Scientist: The target is an ABM domain-containing protein from Candidatus Tectomicrobia: MLTFTAKLTIKAGYEDEFECIMRMAVPKVREEPGNHAYIFHRSTDNPRVFMFYEVYENEEAFTAHRAHLKEMGIDLRALLDGSPALEFYEKLL

The starting binder is a nanobody: QVQLVESGGGLVQTGGSLRLSCAASGRTSDVQAMGWFRQAPGKEREFVSSISRLVGIAFYANSVKGRFTISRDNAKNTVYLQMNSLKAEDTAVYYCAAKTLKRLPGSPNRPDVYWGQGTQVTVSS

Co-folded model of the target and the binder:
Amino acid sequence: MLTFTAKLTIKAGYEDEFECIMRMAVPKVREEPGNHAYIFHRSTDNPRVFMFYEVYENEEAFTAHRAHLKEMGIDLRALLDGSPALEFYEKLL
Amino acid sequence: QVQLVESGGGLVQTGGSLRLSCAASGRTSDVQAMGWFRQAPGKEREFVSSISRLVGIAFYANSVKGRFTISRDNAKNTVYLQMNSLKAEDTAVYYCAAKTLKRLPGSPNRPDVYWGQGTQVTVSS
Repeated sequence: MLTFTAKLTIKAGYEDEFECIMRMAVPKVREEPGNHAYIFHRSTDNPRVFMFYEVYENEEAFTAHRAHLKEMGIDLRALLDGSPALEFYEKLL
Repeated sequence: QVQLVESGGGLVQTGGSLRLSCAASGRTSDVQAMGWFRQAPGKEREFVSSISRLVGIAFYANSVKGRFTISRDNAKNTVYLQMNSLKAEDTAVYYCAAKTLKRLPGSPNRPDVYWGQGTQVTVSS
């Protein structure tokens, strides 16, 4: 299992639209055969900051997820302010 | 307050095309996405398509993907649904929808949706 958090800062003026886009996209991501979790969060302190809790079967499933976002027309490079921060975890229990 | 006015519905033969329009007025700066739902008699309202306001990311129900195309004209606050290769099962009342986010201090945003009155699309053999 590939488990990580992805923290994204969205360009000013696009944050509410990003939330609406991802509210549509999240159910479709959860339909991916290799996705085991996809939980969407918005920071309570900074409205431009979002976090995803993500679990995939393996690296190939995560590669398929990125291709799926591209098919939906979601280009994170156009929306991000800076680079995403990824932190990886091993499930212990 | 967002007001939505649909047009372009009508009667068309199987395999034909129609183009729906939805013009938004009022507090349109709060609208983050616009789109279309449809409802056949005796069925629940179902999602058809949506397009986001600034970046123009579009979503489609699987049943219409490849046949319907959503687009927007921000200068007119208007969205269009081009419906090609129409089938009998596309017969429904089509409702325009506008999605907003209601911001509350210290709470998560709450989605809110404004609806048009609907326009009838009838596809016959």

Where do they meet?

Colleague: Mostly along a target helix, from acidic Asp16, Glu17 and Glu19 to hydrophobic Cys20, Ile21 and Met24. All three binder CDR loops contribute, as does framework Phe47. Numbering is sequential, not an antibody scheme. Every structure and binding outcome here is predicted, and none is measured.

Scientist: Take L54M/L101I/R103P. In CDR2, Leu54 touches target Tyr14 and Glu17. In CDR3, Leu101 touches target Asp16, Glu19 and Cys20, and Arg103 forms a salt bridge with Asp16. Stronger or weaker binding?

Colleague: Much weaker, by prediction, so the start remains our working design. No reliable pose emerges. Losing the salt bridge may contribute, but the edits can't be separated.

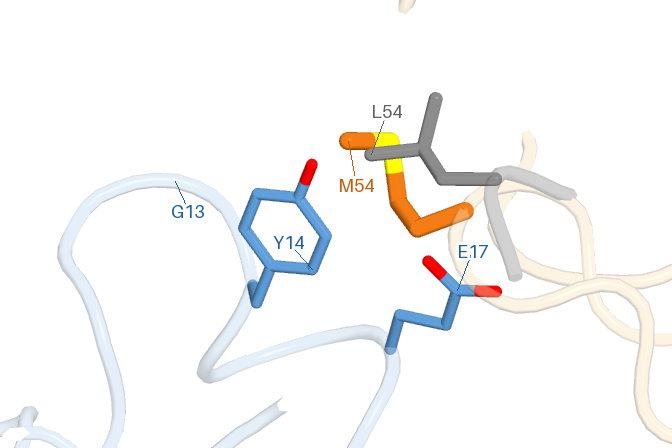
L54M overlaid on the earlier pose, with the old side chain gray, the new one orange and target Gly13, Tyr14 and Glu17 blue. In every panel, a dashed line is a polar contact in that particular model; a bond that most other predictions lack is treated as absent in the text.

Scientist: S52T/R53N/F59Y alters CDR2. Ser52 and the Arg53 backbone hydrogen-bond to target Glu17, while Phe59 lies against target Ile21, Met24, Ala25 and Lys28. Should I worry about binding?

Colleague: Yes, it's predicted to worsen sharply. The mutant can't be placed with confidence; perhaps threonine's extra methyl crowds the Glu17 contact.

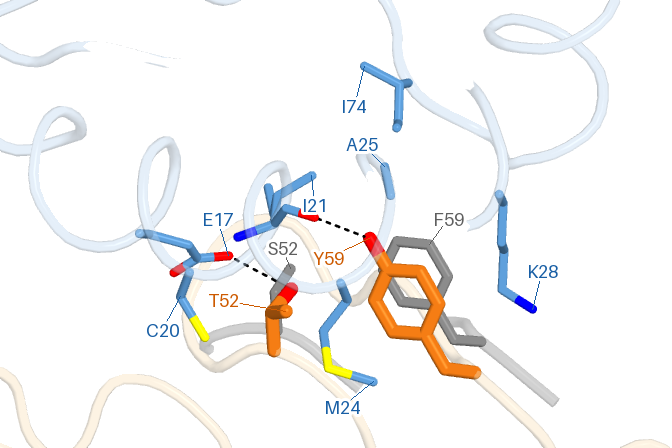
F59Y and S52T near target Glu17, Ile21 and Met24.

Scientist: L54I/V55T/L101I changes both leucines and CDR2's Val55, which touches target Tyr14 and bonds to Glu17 through its backbone. Is the effect on affinity positive, negative or null?

Colleague: Strongly negative in the prediction, with no dependable pose. Isoleucine branches closer to the backbone than leucine and threonine adds polarity, so even these conservative edits might disturb the loops.

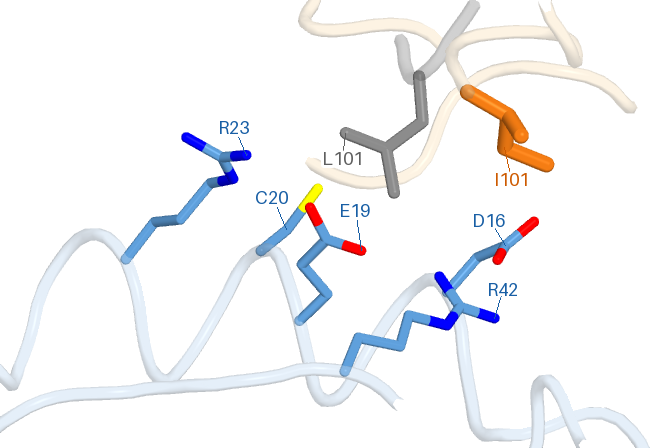
L101I overlaid on the earlier pose, near target Asp16, Glu19 and Cys20.

Scientist: S52H/L54I/I57R replaces two binder residues beside target Glu17, plus CDR2's Ile57, which rests on target Ile21, Gly73 and Ile74. Stronger or weaker?

Colleague: Predicted binding is far weaker, and the pose is uncertain. Histidine may be too bulky at 52, and arginine brings charge to a nonpolar patch.

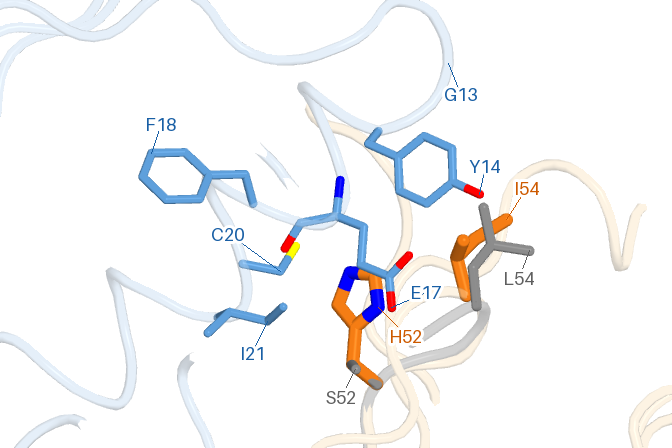
L54I and S52H overlaid on the earlier pose, near target Tyr14, Glu17 and Ile21.

Scientist: V55E/G56D/L101I revisits binder Val55 and Leu101 and adds CDR2's Gly56, which grazes target Glu17. Is binding at risk?

Colleague: Yes, a large loss is expected. There's no trustworthy pose to inspect, but two new carboxylates near Glu17 could repel it.

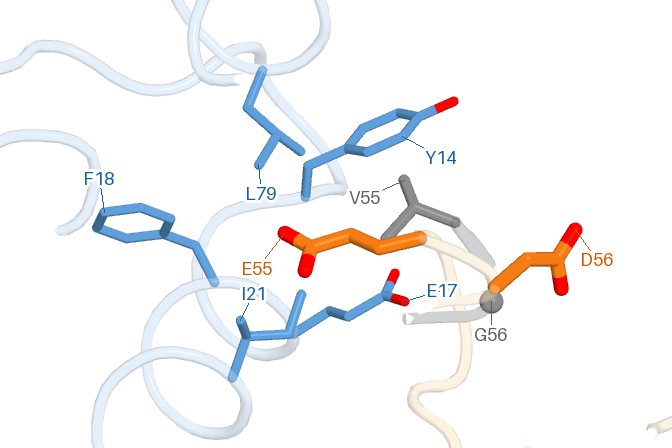
V55E and G56D overlaid on the earlier pose, near target Tyr14, Glu17 and Leu79.

Scientist: In S50R/S52Y/L54D, CDR2's Ser50 starts out just brushing target Met24, while Ser52 and Leu54 hold target Glu17. Positive, negative or null?

Colleague: Very negative for predicted affinity, again without a settled pose. Crowding at 50 and 52 is plausible, as is repulsion between the new aspartate and Glu17.

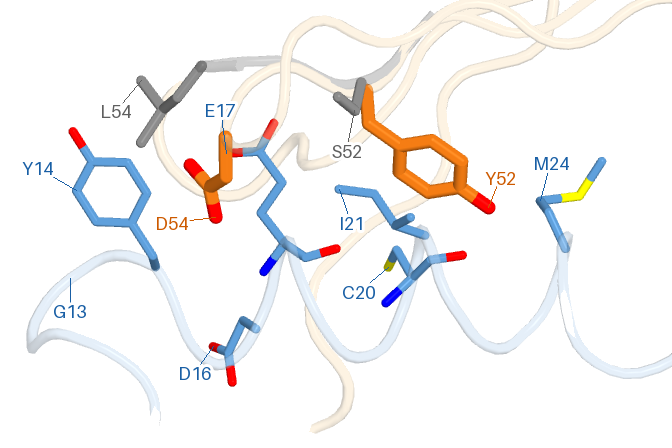
S52Y and L54D overlaid on the earlier pose, near target Tyr14, Glu17 and Ile21.

Scientist: What about A33L/L54H/P111M? CDR1's Ala33 has no steady contact, Leu54 touches target Tyr14 and Glu17, and CDR3's Pro111 touches target Arg23. Stronger or weaker?

Colleague: Stronger, as modelled, and this becomes the working design. Leu33 reaches target Cys20 and Met24, His54 keeps the old contacts and adds a hydrogen bond to Glu17, and Met111 stays against Arg23. Binder Arg103 also settles against target Arg42. Added hydrophobic burial and the new bond may both help, though neither is isolated.

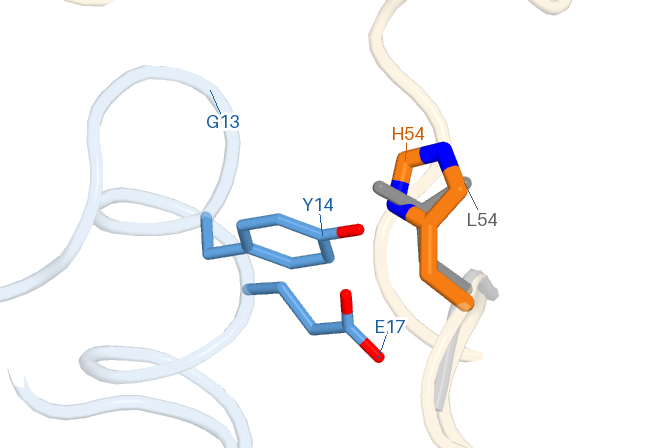
L54H beside target Gly13, Tyr14 and Glu17.

Scientist: K99A/K102R/D112Y lies in CDR3. Lys99 now only skims target Cys20, and Lys102 and Asp112 have no lasting contacts. Should I be concerned?

Colleague: No, it's predicted to enhance binding, and all three edits join the working design. Ala99 and Arg102 make no steady contact, but Tyr112 meets target Met24, and binder Met111 extends to Cys20 and Met24. Covering that hydrophobic patch probably outweighs the contacts CDR2 loses with target Gly73 and Lys28.

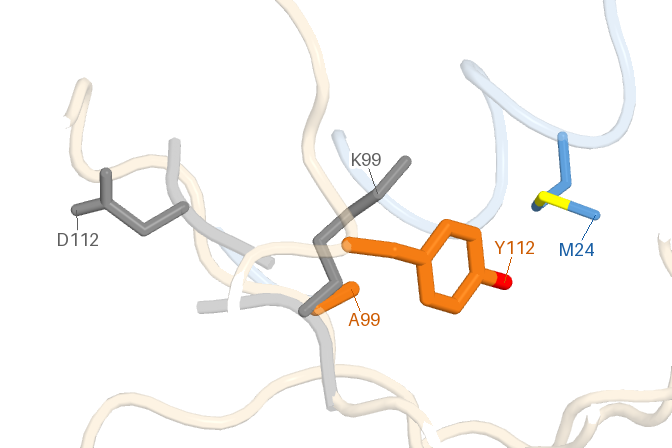
D112Y and K99A with target Met24, the old binder overlaid on the new pose.

Scientist: Consider Q32Y/F59Y/Y112F. CDR1's Gln32 touches target Asp16, Glu17 and Cys20; Phe59 covers target Ile21, Met24, Ala25 and Ile74; Tyr112 shares Met24. Is the effect positive, negative or null?

Colleague: Negative, by prediction. Those contacts survive, and Tyr59 even adds a hydrogen bond to the Ile21 backbone. Binder Arg103 comes near the like charge of target Arg23, but the contacts don't clearly explain the loss.

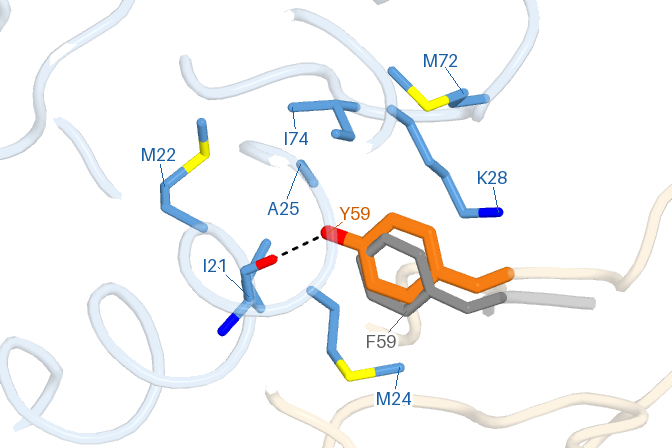
F59Y among target Ile21, Met24, Ala25 and Lys28.

Scientist: S50F/S52W/R53Y puts aromatics in CDR2, where Ser50 grazes target Met24 and the other two bond to target Glu17. Stronger or weaker?

Colleague: Far weaker in the prediction. Phe50 reaches Met24 and Trp52 reaches target Leu79, but position 52 loses its hydrogen bond. The pose shifts, separating binder Phe47 from Met24 and binder Ile57 from target Ile21 and Ile74. The bulk seems to displace existing packing.

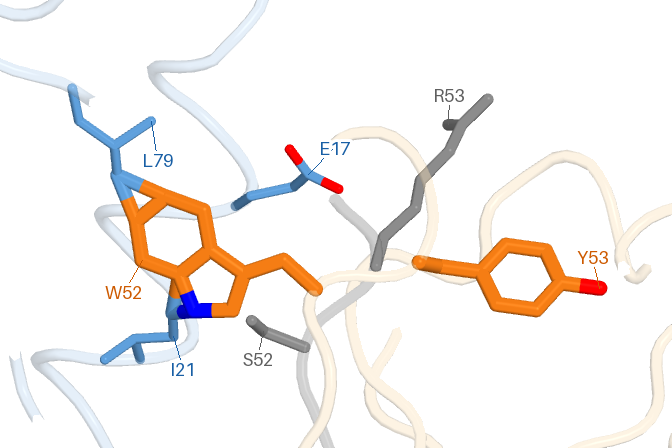
S52W and R53Y near target Glu17, Ile21 and Leu79.

Scientist: For L101P/L104N/M111L in CDR3, Leu101 touches target Asp16, Glu19 and Cys20, Leu104 has no steady partner, and Met111 touches target Cys20, Arg23 and Met24. Could this wreck binding?

Colleague: It's predicted to leave binding about the same, so the working design stays. Pro101 loses Glu19, Asn104 remains unengaged, and Leu111 keeps all three contacts. New hydrogen bonds from the binder's Arg102 backbone to Glu19 and its Asn109 to Arg23 may compensate.

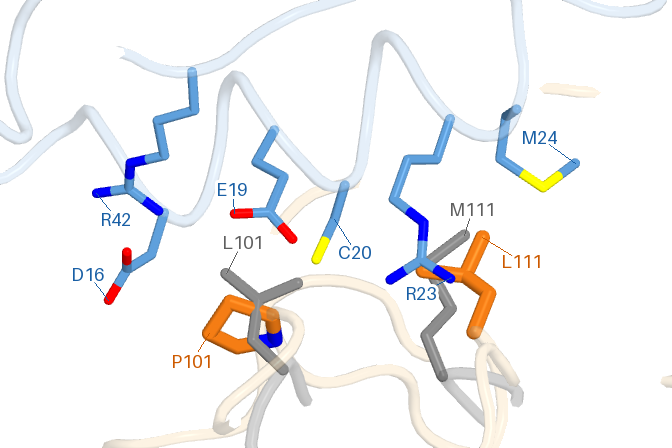
L101P and M111L near target Asp16, Cys20, Arg23 and Met24.

Scientist: I57L/M111R/Y112K changes binder Ile57, on target Ile21 and Ile74, and the CDR3 pair covering target Met24. Positive, negative or null?

Colleague: Sharply negative for computed affinity. Leu57 keeps its partners, but Arg111 touches only target Arg23, a like charge, and Lys112 has no stable contact. Repulsion and the uncovered hydrophobic patch are the likely costs.

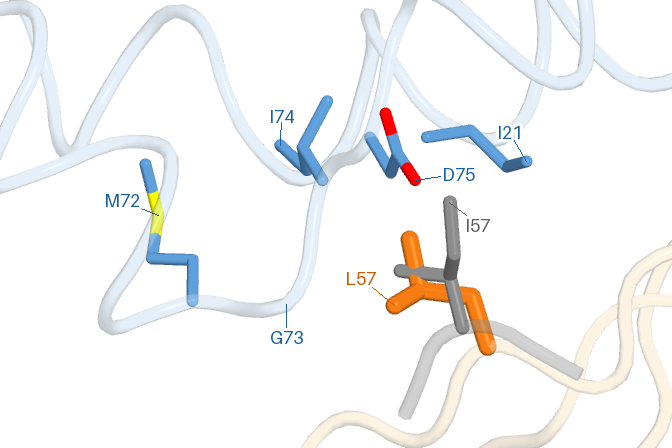
I57L beside target Ile21, Gly73 and Ile74.

Scientist: Q32S/S52K/F59M replaces binder Gln32 and Ser52, both against target Glu17, and Phe59, over target Ile21 and Met24. Stronger or weaker?

Colleague: Expected binding is much weaker, with no convincing pose. Lysine might seem suited to a glutamate, but it may not fit where serine does. The other edits could also cost packing.

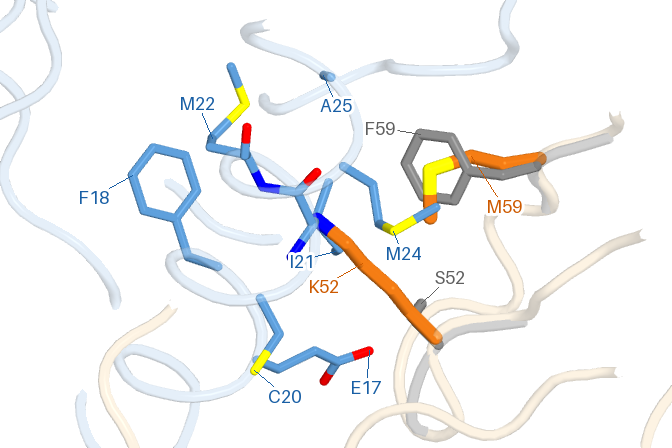
S52K and F59M overlaid on the earlier pose, near target Glu17, Ile21 and Met24.

Scientist: With Q32E/L33F/Y112W, Gln32 starts against target Asp16, Glu17 and Cys20, Leu33 against target Cys20 and Met24, and Tyr112 against Met24. Should I worry?

Colleague: Yes, binding is predicted to worsen. Phe33 gains target Ile21, but Glu32 sits beside two acidic residues and Trp112 hardly reaches Met24. Repulsion and looser packing could each contribute.

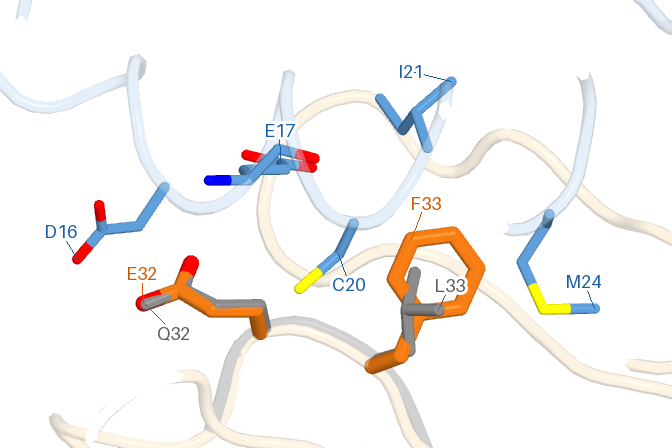
Q32E and L33F near target Asp16, Glu17, Cys20 and Met24.

Scientist: S50A/S52A/I57F removes the binder's hydroxyls near target Met24 and Glu17 and enlarges its residue on target Ile21 and Ile74. Is that positive, negative or null?

Colleague: Negative, as modelled. Ala50 has no steady contact, while Phe57 keeps its partners and adds target Gly73. Ala52 still touches Glu17 and Ile21 but loses the hydrogen bond, a plausible cause.

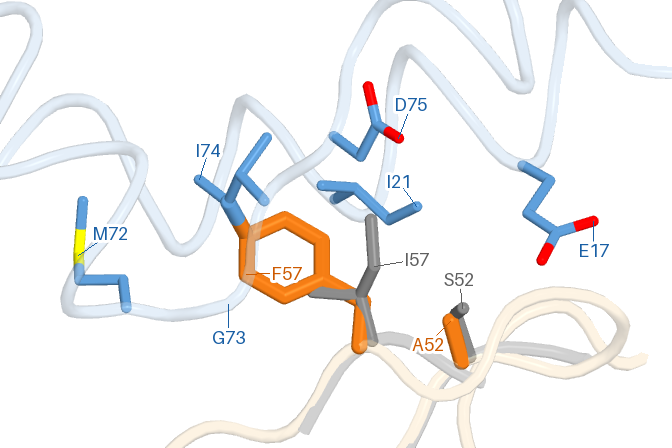
I57F and S52A near target Glu17, Ile21, Gly73 and Ile74.

Scientist: S52A/F59Q/M111L edits the serine bonded to target Glu17, the ring over target Ile21, Met24, Ala25 and Ile74, and the methionine on target Cys20, Arg23 and Met24. Stronger or weaker?

Colleague: Far weaker, by prediction. Leu111 preserves its contacts, but Ala52 again lacks the bond. Gln59 bonds to the Ile21 backbone yet packs only against Met24, so losing the ring probably compounds the damage.

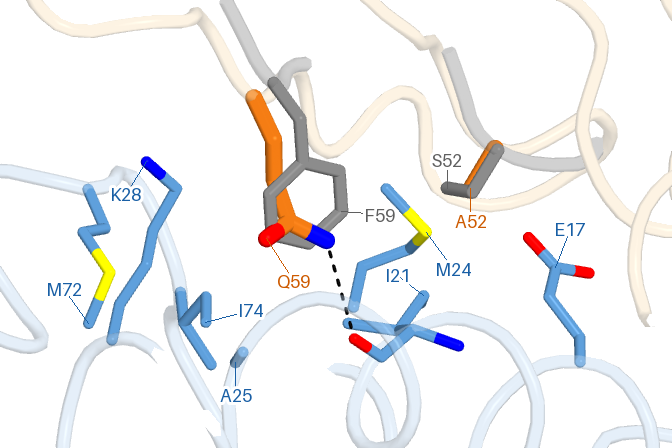
F59Q and S52A near target Glu17, Ile21, Met24 and Ala25.

Scientist: In H54G/S107T/M111L, His54 touches target Tyr14 and bonds to Glu17, CDR3's Ser107 has no steady contact, and Met111 covers the same patch as before. Any cause for concern?

Colleague: No, predicted binding is about equal, and the working design stays. Thr107 remains unengaged and Leu111 keeps the contacts. Gly54 retains only its backbone bond to Glu17, and binder Arg53 loses its own. That suggests the histidine side chain is dispensable here.

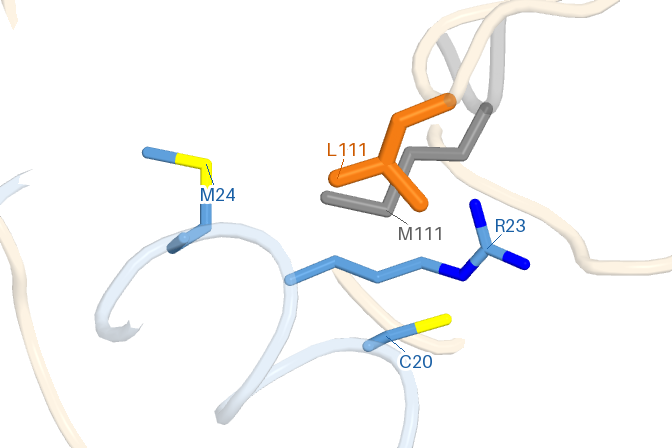
M111L beside target Cys20, Arg23 and Met24.

Scientist: Q32K/S52K/I57F puts lysines at two binder positions touching target Glu17, and a ring at the one touching target Ile21 and Ile74. Positive, negative or null?

Colleague: Heavily negative in the prediction, with no reliable pose. Opposite charge apparently isn't enough, perhaps because lysine is too long for position 52.

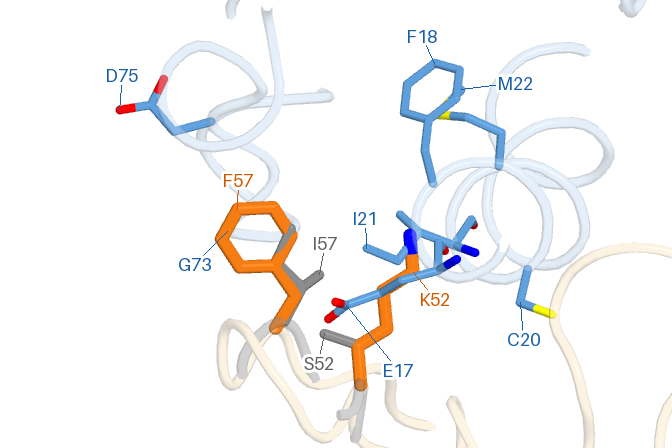
S52K and I57F overlaid on the earlier pose, near target Glu17, Ile21 and Gly73.

Scientist: Which design comes out best overall?

Colleague: The one carrying A33L/L54H/P111M and K99A/K102R/D112Y. It has a confidently modelled interface and is predicted to bind better than the start: QVQLVESGGGLVQTGGSLRLSCAASGRTSDVQLMGWFRQAPGKEREFVSSISRHVGIAFYANSVKGRFTISRDNAKNTVYLQMNSLKAEDTAVYYCAAATLRRLPGSPNRMYVYWGQGTQVTVSS

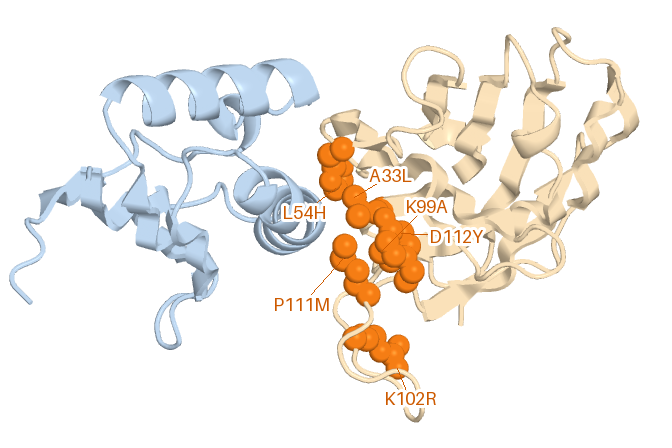
The final complex, with the target pale blue, the binder pale orange and side chains that differ from the start as orange spheres.

Scientist: So what does this target want from a binder?

Colleague: The predictions favor hydrogen bonds around target Glu17, supplied by binder Ser52 and the backbone of residues 53 to 55. Every mutant replacing that small hydroxyl side chain fares worse, though always alongside other edits. Position 54 can hold histidine or glycine.

They also favor hydrophobic cover over target Cys20, Ile21, Met24 and Ile74. The binder provides it with aliphatic Leu33 and Ile57, aromatic Phe47, Phe59 and Tyr112, and methionine or leucine at 111.

They argue against bulk at binder positions 50 and 52, acidic side chains facing target Asp16 and Glu17, more polar replacements for binder Phe59, and positive charges at 111 and 112. Because the edits come in groups, each of these preferences is an inference.